Antibody Fv design against a Dabb family protein from Microbacteriaceae

Target sequence: MIRHCSLWKFTDNAPAGLMEELTDAFYAAAGEIPSVRACHVGENMGYLPTNHDFALTIDFDDLDGYREYVAHDRHMELFKSYLEPYLESRAAVQFELRAD

Starting Fv: VH: EVQLVESGGGLVQPGGSLRLSCAASGFTISDYWMHWVRQAPGKGLEWIGEIYSPGNEINVHEKFKDRFTISVDKAKNSAYLQMNSLRAEDTAVYYCTRMWEPDEFNLDRPVWGQGTLVTVSS VL: DIQLTQSPSSLSASVGDRVTITCRASESIYEYSMNWLQWYQQKPGKAPKLLIYAAKWLESGVPSRFSGSGSGTDFTLTISSLQPEDFATYYCQQSYSGYTFGQGTKLEIK

Backbone model:
Amino acid sequence: MIRHCSLWKFTDNAPAGLMEELTDAFYAAAGEIPSVRACHVGENMGYLPTNHDFALTIDFDDLDGYREYVAHDRHMELFKSYLEPYLESRAAVQFELRAD
Amino acid sequence: EVQLVESGGGLVQPGGSLRLSCAASGFTISDYWMHWVRQAPGKGLEWIGEIYSPGNEINVHEKFKDRFTISVDKAKNSAYLQMNSLRAEDTAVYYCTRMWEPDEFNLDRPVWGQGTLVTVSS
Amino acid sequence: DIQLTQSPSSLSASVGDRVTITCRASESIYEYSMNWLQWYQQKPGKAPKLLIYAAKWLESGVPSRFSGSGSGTDFTLTISSLQPEDFATYYCQQSYSGYTFGQGTKLEIK
């Protein structure tokens, strides 16, 4: 089991409501991408001044599952609609989950 | 500004050797797969090979692998194509490029240099 | 090696025409929900310019009259209404297993 984590900062010209639209769109897309085992997205709660704006975690069985997610039409549509126009910066990591 | 500049082309005799350079600016060359592509006059594009320097991962097409080698100098932020045993059919414009690759954000756009001409003639 | 065969090798067309160019791969280049095929435009004396990636996705800044379609082994680049700046040579390129280019299609003014 692999967990992909991604943190985003958006440009100042990002439209109002972007975070709500992106949240809804990601959960809908996750339901259509077969390799996604779990998905959680959320807007920064503002507890620290250096926080990013939005976060995503997605679980896959293996690296092939991550590759399918990246290539999937539903992911590409999200990228073109919400990230390409408004993403200022990102940070990401993939790591292996320990078995219980 | 993201840019690639090839240099080191010129006239060389058959059997000779030449080293081409590809200087990157606006990005760190060792973060990406870098490619070499050539084009003979009036002909199509031909892929030569690629390098991902952090893992020392180098793939050169079978056609060239006994004569051409690819390397990166991280300190100079440059890639190199070493060409040996050159033949008349190696006459071409040589490009270095960072090609499109899928990733979650697809933010790193492809970049091509202007090319450098190599002429192999006796 | 995966061979890419473009058709036609050249064609003449007029401004405003609809143009289609095909690319056939010697084996399927579909994996991970993606067709590993790109389309490039090249003008004389210039480096190639990416038009379409993953068979159908338009590169930023490329006019919407360009579109890509196809899957597996058979791919098409379409220019819906040809403009003067579209006269160029077009290449398909696969990145599924190594890298190869099609032989090119030269699009000329009629």

All structures and binding outcomes here came from computation, and none was measured in an experiment.

1. L:S33G removed the side chain of a CDR-L1 serine that only grazed the target's Ala71. (H: and L: mark the antibody's heavy and light chains, each numbered sequentially; residues without a prefix belong to the target.) The predicted interface became neither stronger nor weaker, and the starting design remained the parent, the best design so far. Glycine grazed Ala71 in the same way. Elsewhere, new contacts from H:Leu107 to Ser89 and Arg90 and from L:Trp57 to Lys80 brought no net benefit. The serine side chain had apparently contributed little.

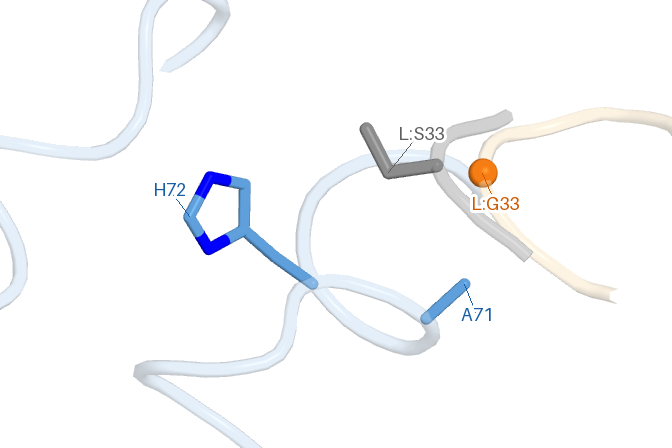
L:S33G beside Ala71 and His72, with the old side chain in gray, the new one in orange and target residues in blue. The close-ups each come from a single predicted structure, whose polar contacts are dashed; the text follows the consensus of the predictions, so the two can differ.

2. L:M34I changed the next CDR-L1 residue, a methionine that lay against Ala71 on a target helix. The replacement was predicted to be unfavorable and was dropped. The variant could not be placed reliably on the target, so its contacts were unknown. Isoleucine is also hydrophobic, but it is shorter and branches next to the backbone, and it may have lacked the reach and flexibility that let methionine settle against the helix.

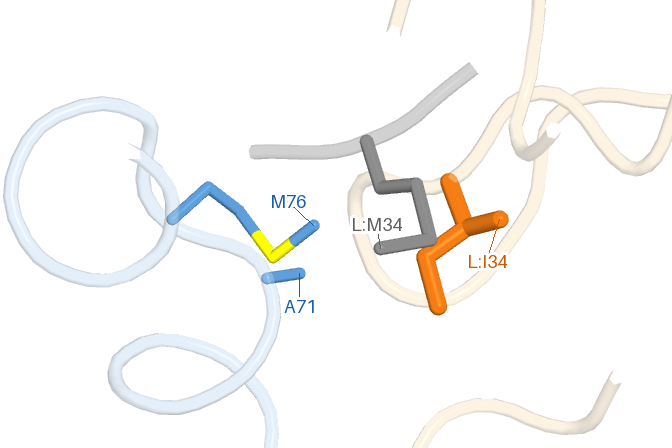
L:M34I with target residues Ala71 and Met76.

3. H:F105L put a smaller, aliphatic side chain in CDR-H3, where phenylalanine rested against Trp8 and Arg90 on the target's strands. Modelled binding moved neither up nor down, and the parent was kept. Leucine held both contacts and added Leu87, while the salt bridge between H:Arg109 and Glu84 disappeared. The site seemed to accept a hydrophobic side chain without needing an aromatic ring.

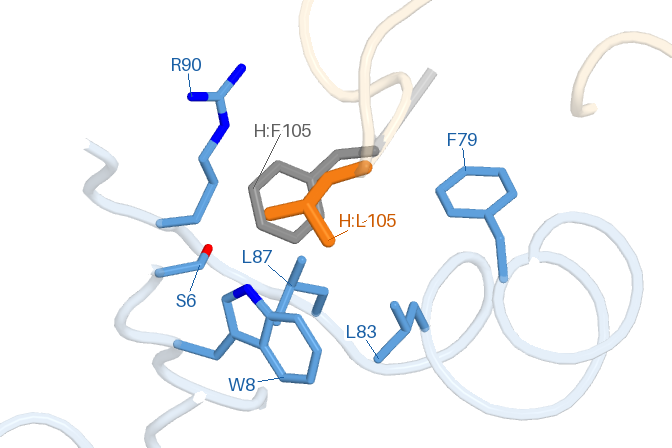
H:F105L among Ser6, Trp8, Phe79, Leu83, Leu87 and Arg90.

4. L:K56L replaced the CDR-L2 lysine that formed a salt bridge with Asp73. The computation indicated severely impaired binding, and the variant was discarded. No dependable bound structure emerged. Leucine can offer a carboxylate neither a positive charge nor a hydrogen bond, so the likely explanation was that this ion pair helped anchor the light chain.

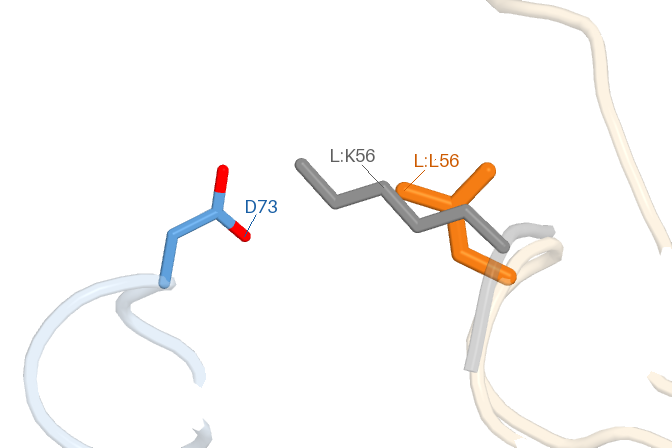
L:K56L opposite Asp73.

5. L:S33W placed a large aromatic side chain at the CDR-L1 position where serine just brushed Ala71. The variant showed a gain in predicted affinity and became the parent. Tryptophan lay across Asp64, Arg67 and Glu68 on the helix. Although these residues are charged, their side chains have aliphatic stretches that a broad indole ring can cover. The gain probably came from reaching surface that serine and glycine were both too small to use.

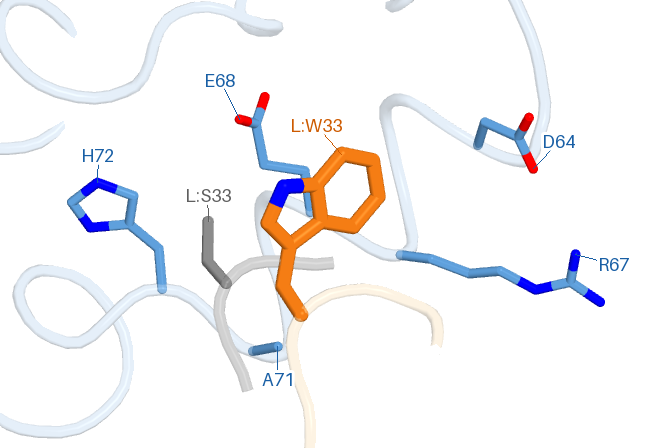
L:S33W with Asp64, Arg67, Glu68, Ala71 and His72.

6. L:K56H tested histidine in place of the lysine paired with Asp73, now with L:Trp33 present. The model classed it as affinity-lowering, and it was not carried forward. Histidine made only marginal contact with Asp73, and the salt bridge was gone. It is polar, but shorter than lysine and mostly uncharged at neutral pH. Together with step 4, this suggested that the position needed a positive charge on a long side chain.

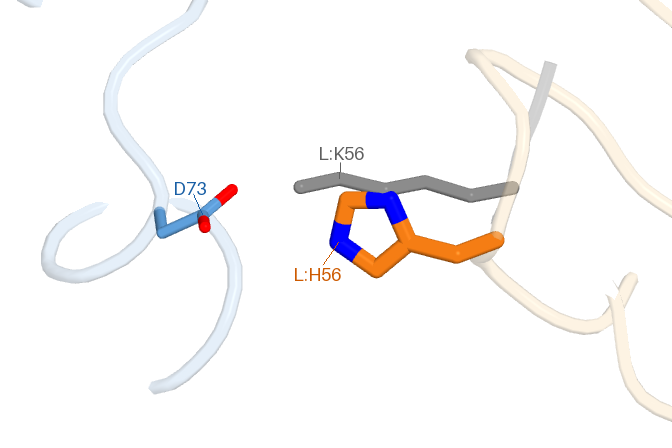
L:K56H opposite Asp73.

7. H:R109E reversed the charge of a CDR-H3 arginine that leaned against Glu84, in a target loop, and formed a salt bridge with it. The interface was predicted to be about as strong as before, so the parent stood. Glutamate had no persistent contact with the target. The original ion pair may have been exposed to water and worth little, and the glutamate may have been free to turn away from Glu84.

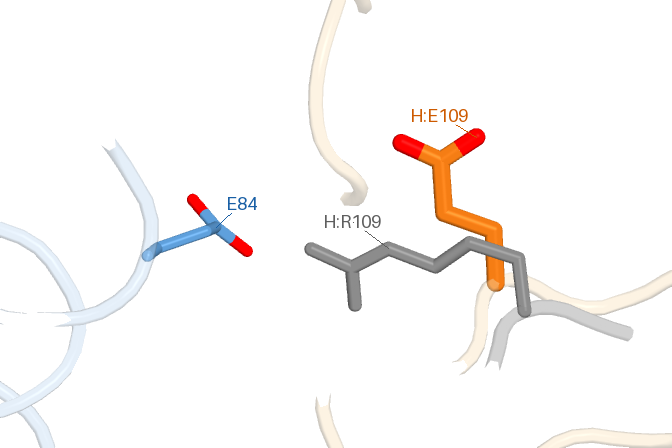
H:R109E near Glu84.

8. H:D103N removed the charge from the CDR-H3 aspartate that formed a salt bridge with Arg90, while keeping its shape. This had no appreciable effect on predicted binding and was not adopted. Asparagine only skimmed Val70 and Arg90. The design evidently did not depend on this salt bridge, perhaps because its attraction was offset by the cost of stripping water from the two charges.

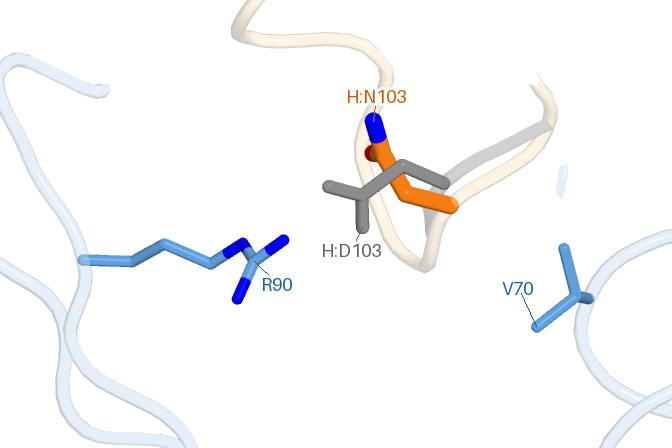
H:D103N with Val70 and Arg90.

9. L:S60Y enlarged a framework serine just beyond CDR-L2 that had only slight contact with Glu84. Modelled binding moved upward, and the variant became the parent. The tyrosine ring settled against Glu84. In addition, H:Asp103 gained a hydrogen bond to Tyr66, and L:Glu59 came near Glu84, a potentially repulsive pairing. The added ring contact was the most direct explanation for the gain, and it showed that a framework residue could extend the modelled interface.

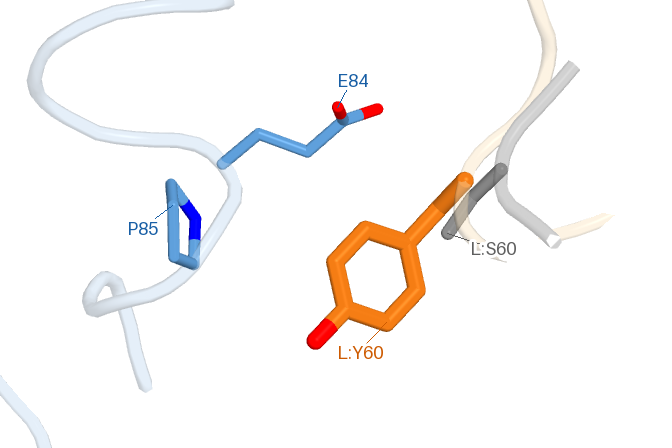
L:S60Y beside Glu84 and Pro85.

10. L:W33S restored serine in place of the tryptophan that covered Asp64, Arg67 and Glu68, leaving L:Tyr60 in place. Binding was predicted to suffer greatly, and the tryptophan was retained. Serine made only glancing contacts with Glu68, Ala71 and His72. L:Tyr32 regained its hydrogen bond and packing with Asp64, and L:Glu59 moved away from Glu84, but these changes did not compensate. The reversal supported the reading of step 5, that broad coverage of this helix mattered.

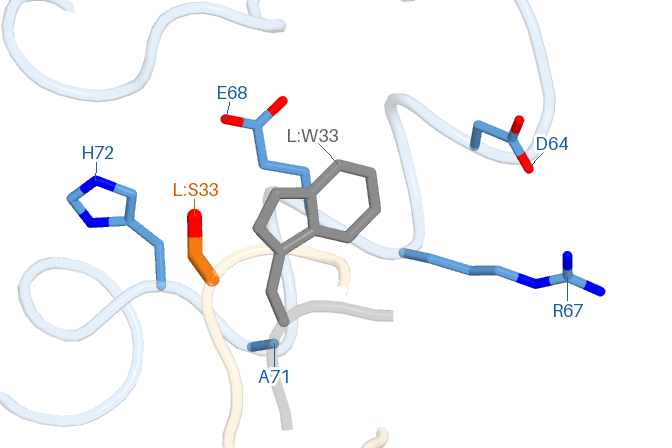
L:W33S with Asp64, Arg67, Glu68, Ala71 and His72.

11. H:D103H replaced the aspartate, which by then had a hydrogen bond to Tyr66 as well as its salt bridge with Arg90. Predicted affinity was essentially unchanged, and the parent stayed. Histidine formed a hydrogen bond with Arg90, H:Glu104 picked up a backbone hydrogen bond with Tyr66, and L:Glu59 was no longer close to Glu84. As with asparagine, a polar residue without a negative charge appeared to serve equally well.

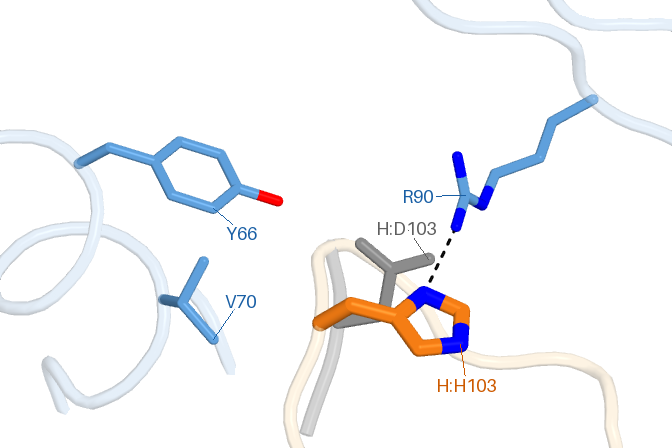
H:D103H with Tyr66, Val70 and Arg90.

12. H:R109N put a short, neutral amide in place of the arginine, which in this parent hardly reached Glu84. The replacement was rated affinity-preserving in the model and was not kept. Asparagine found no lasting partner on the target. The hydrogen bond from H:Asp103 to Tyr66 was lost, as was the close approach of L:Glu59 to Glu84. With the arginine already so weakly engaged, there was probably little to lose.

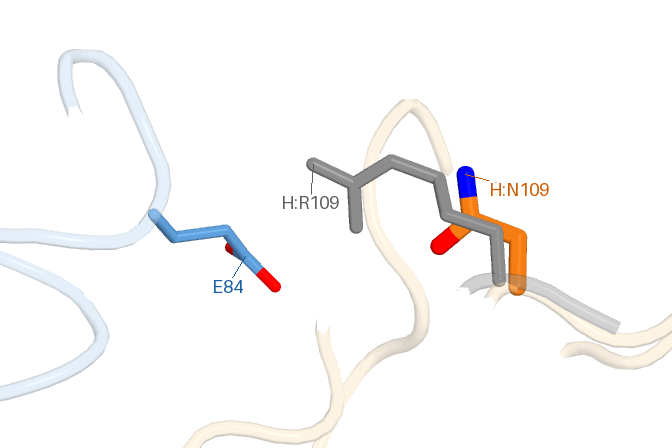
H:R109N near Glu84.

13. H:R109H tried an imidazole ring in place of the same arginine at the fringe of Glu84. The computed interface was neither stronger nor weaker, and the parent was unchanged. Histidine also stayed largely clear of the target, and H:Asp103 again lost its hydrogen bond to Tyr66. Since glutamate, asparagine and histidine were all tolerated, position 109 appeared peripheral. The bond to Tyr66 looked dispensable too, which made it an unlikely source of the gain in step 9.

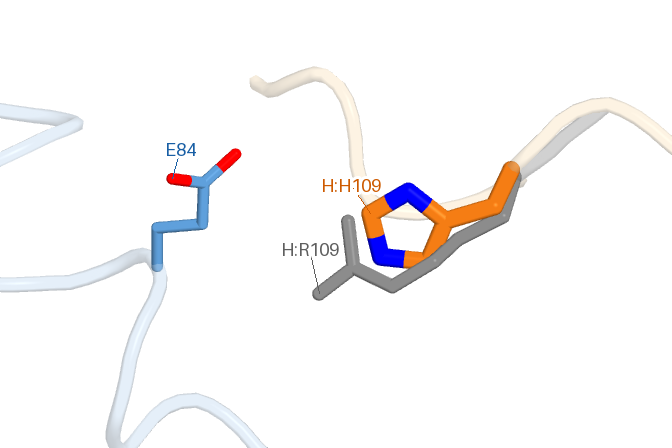
H:R109H near Glu84.

14. H:L107I exchanged a CDR-H3 leucine, in contact with Leu87 and Ser89, for its isomer. The prediction was favorable, and this variant became the parent. Isoleucine kept both neighbors and also reached Phe79 and Glu88, while H:Phe105 gained a backbone hydrogen bond with His75. Because the two residues match in size and are similarly hydrophobic, shape was the likely cause. Branching nearer the backbone may have fitted the space between Phe79 and Leu87 better, or adjusted the path of the loop.

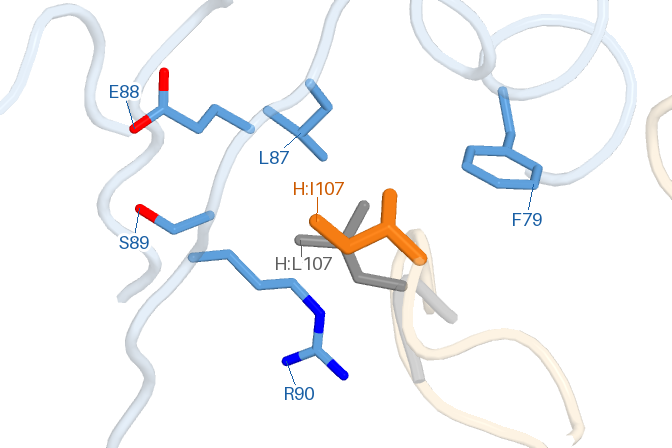
H:L107I among Phe79, Leu87, Glu88, Ser89 and Arg90.

15. H:F105V shrank the phenylalanine, which in this parent sat among Trp8, Phe26, His75, Leu78, Phe79 and Leu83 and made backbone hydrogen bonds with His75 and Arg90. Modelled binding moved upward, and the replacement was kept. Valine contacted Trp8, Phe79, Leu83, Leu87 and Arg90. H:Glu104 traded a backbone hydrogen bond with Arg90 for one with His75, H:Asp103 lost its bond to Tyr66, and H:Ile107 left Ser89. These contacts did not clearly explain the gain, though a compact side chain may have let the loop seat more comfortably. Leucine had been neutral here in step 3, before H:Ile107 was present, so the benefit could have depended on valine's shape, its new neighbor, or both.

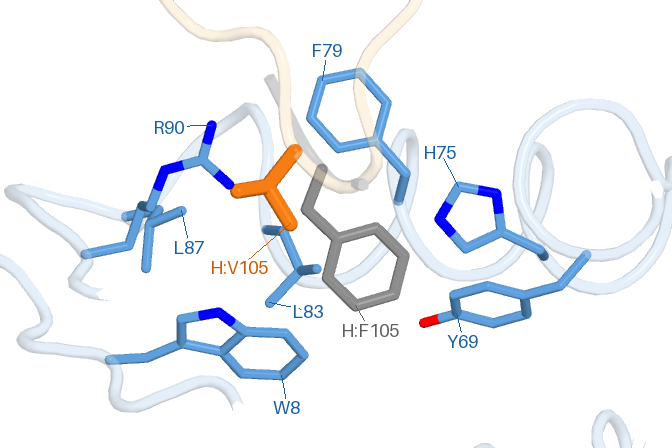
H:F105V among Trp8, Tyr69, His75, Phe79, Leu83, Leu87 and Arg90.

The best design carried H:F105V/L107I and L:S33W/S60Y. It was predicted to bind far better than the starting Fv, and its interface was modelled with confidence.

Final Fv: VH: EVQLVESGGGLVQPGGSLRLSCAASGFTISDYWMHWVRQAPGKGLEWIGEIYSPGNEINVHEKFKDRFTISVDKAKNSAYLQMNSLRAEDTAVYYCTRMWEPDEVNIDRPVWGQGTLVTVSS VL: DIQLTQSPSSLSASVGDRVTITCRASESIYEYWMNWLQWYQQKPGKAPKLLIYAAKWLEYGVPSRFSGSGSGTDFTLTISSLQPEDFATYYCQQSYSGYTFGQGTKLEIK

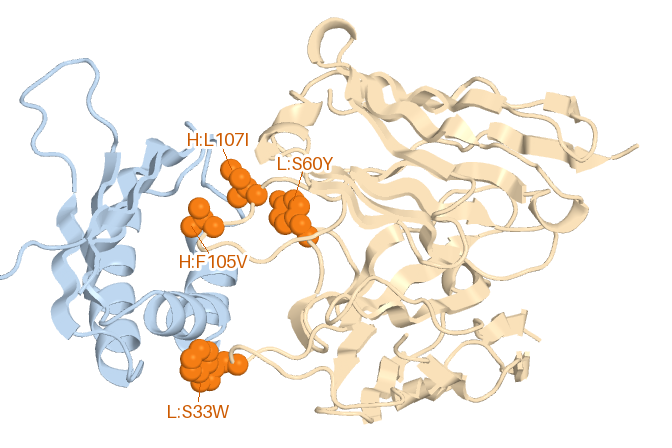
The whole final complex, with the target in pale blue, the binder in pale orange and the side chains that differ from the start as orange spheres.

For this target, the predictions favored a CDR-H3 that set hydrophobic, beta-branched side chains into the patch formed by Trp8, Phe79, Leu83 and Leu87, with valine at H:105 and isoleucine at H:107. Beside them, H:Glu104 made hydrogen bonds with His4, Ser6 and Tyr69, although its importance was never tested by replacement.

On the light chain, the predictions favored a large aromatic residue at L:33 over Asp64, Arg67 and Glu68, a flexible methionine at L:34 against Ala71, lysine at L:56 paired with Asp73, and tyrosine at L:60 against Glu84. Further, untested contacts came from L:Tyr32 on Arg67, L:Tyr53 on Met76, L:Trp57 on Asp73, Met76 and Glu77, and a backbone hydrogen bond between L:Leu58 and Lys80.

The changes to avoid, according to the model, were removing the positive charge at L:56, returning to a small residue at L:33, and putting isoleucine at L:34. Salt bridges were not equally valuable. The one to Asp73 appeared critical, whereas those from H:103 to Arg90 and from H:109 to Glu84 could each be given up at little predicted cost. The predicted gains came instead from covering more target surface with aromatic rings and from refining the shape of the hydrophobic side chains in CDR-H3.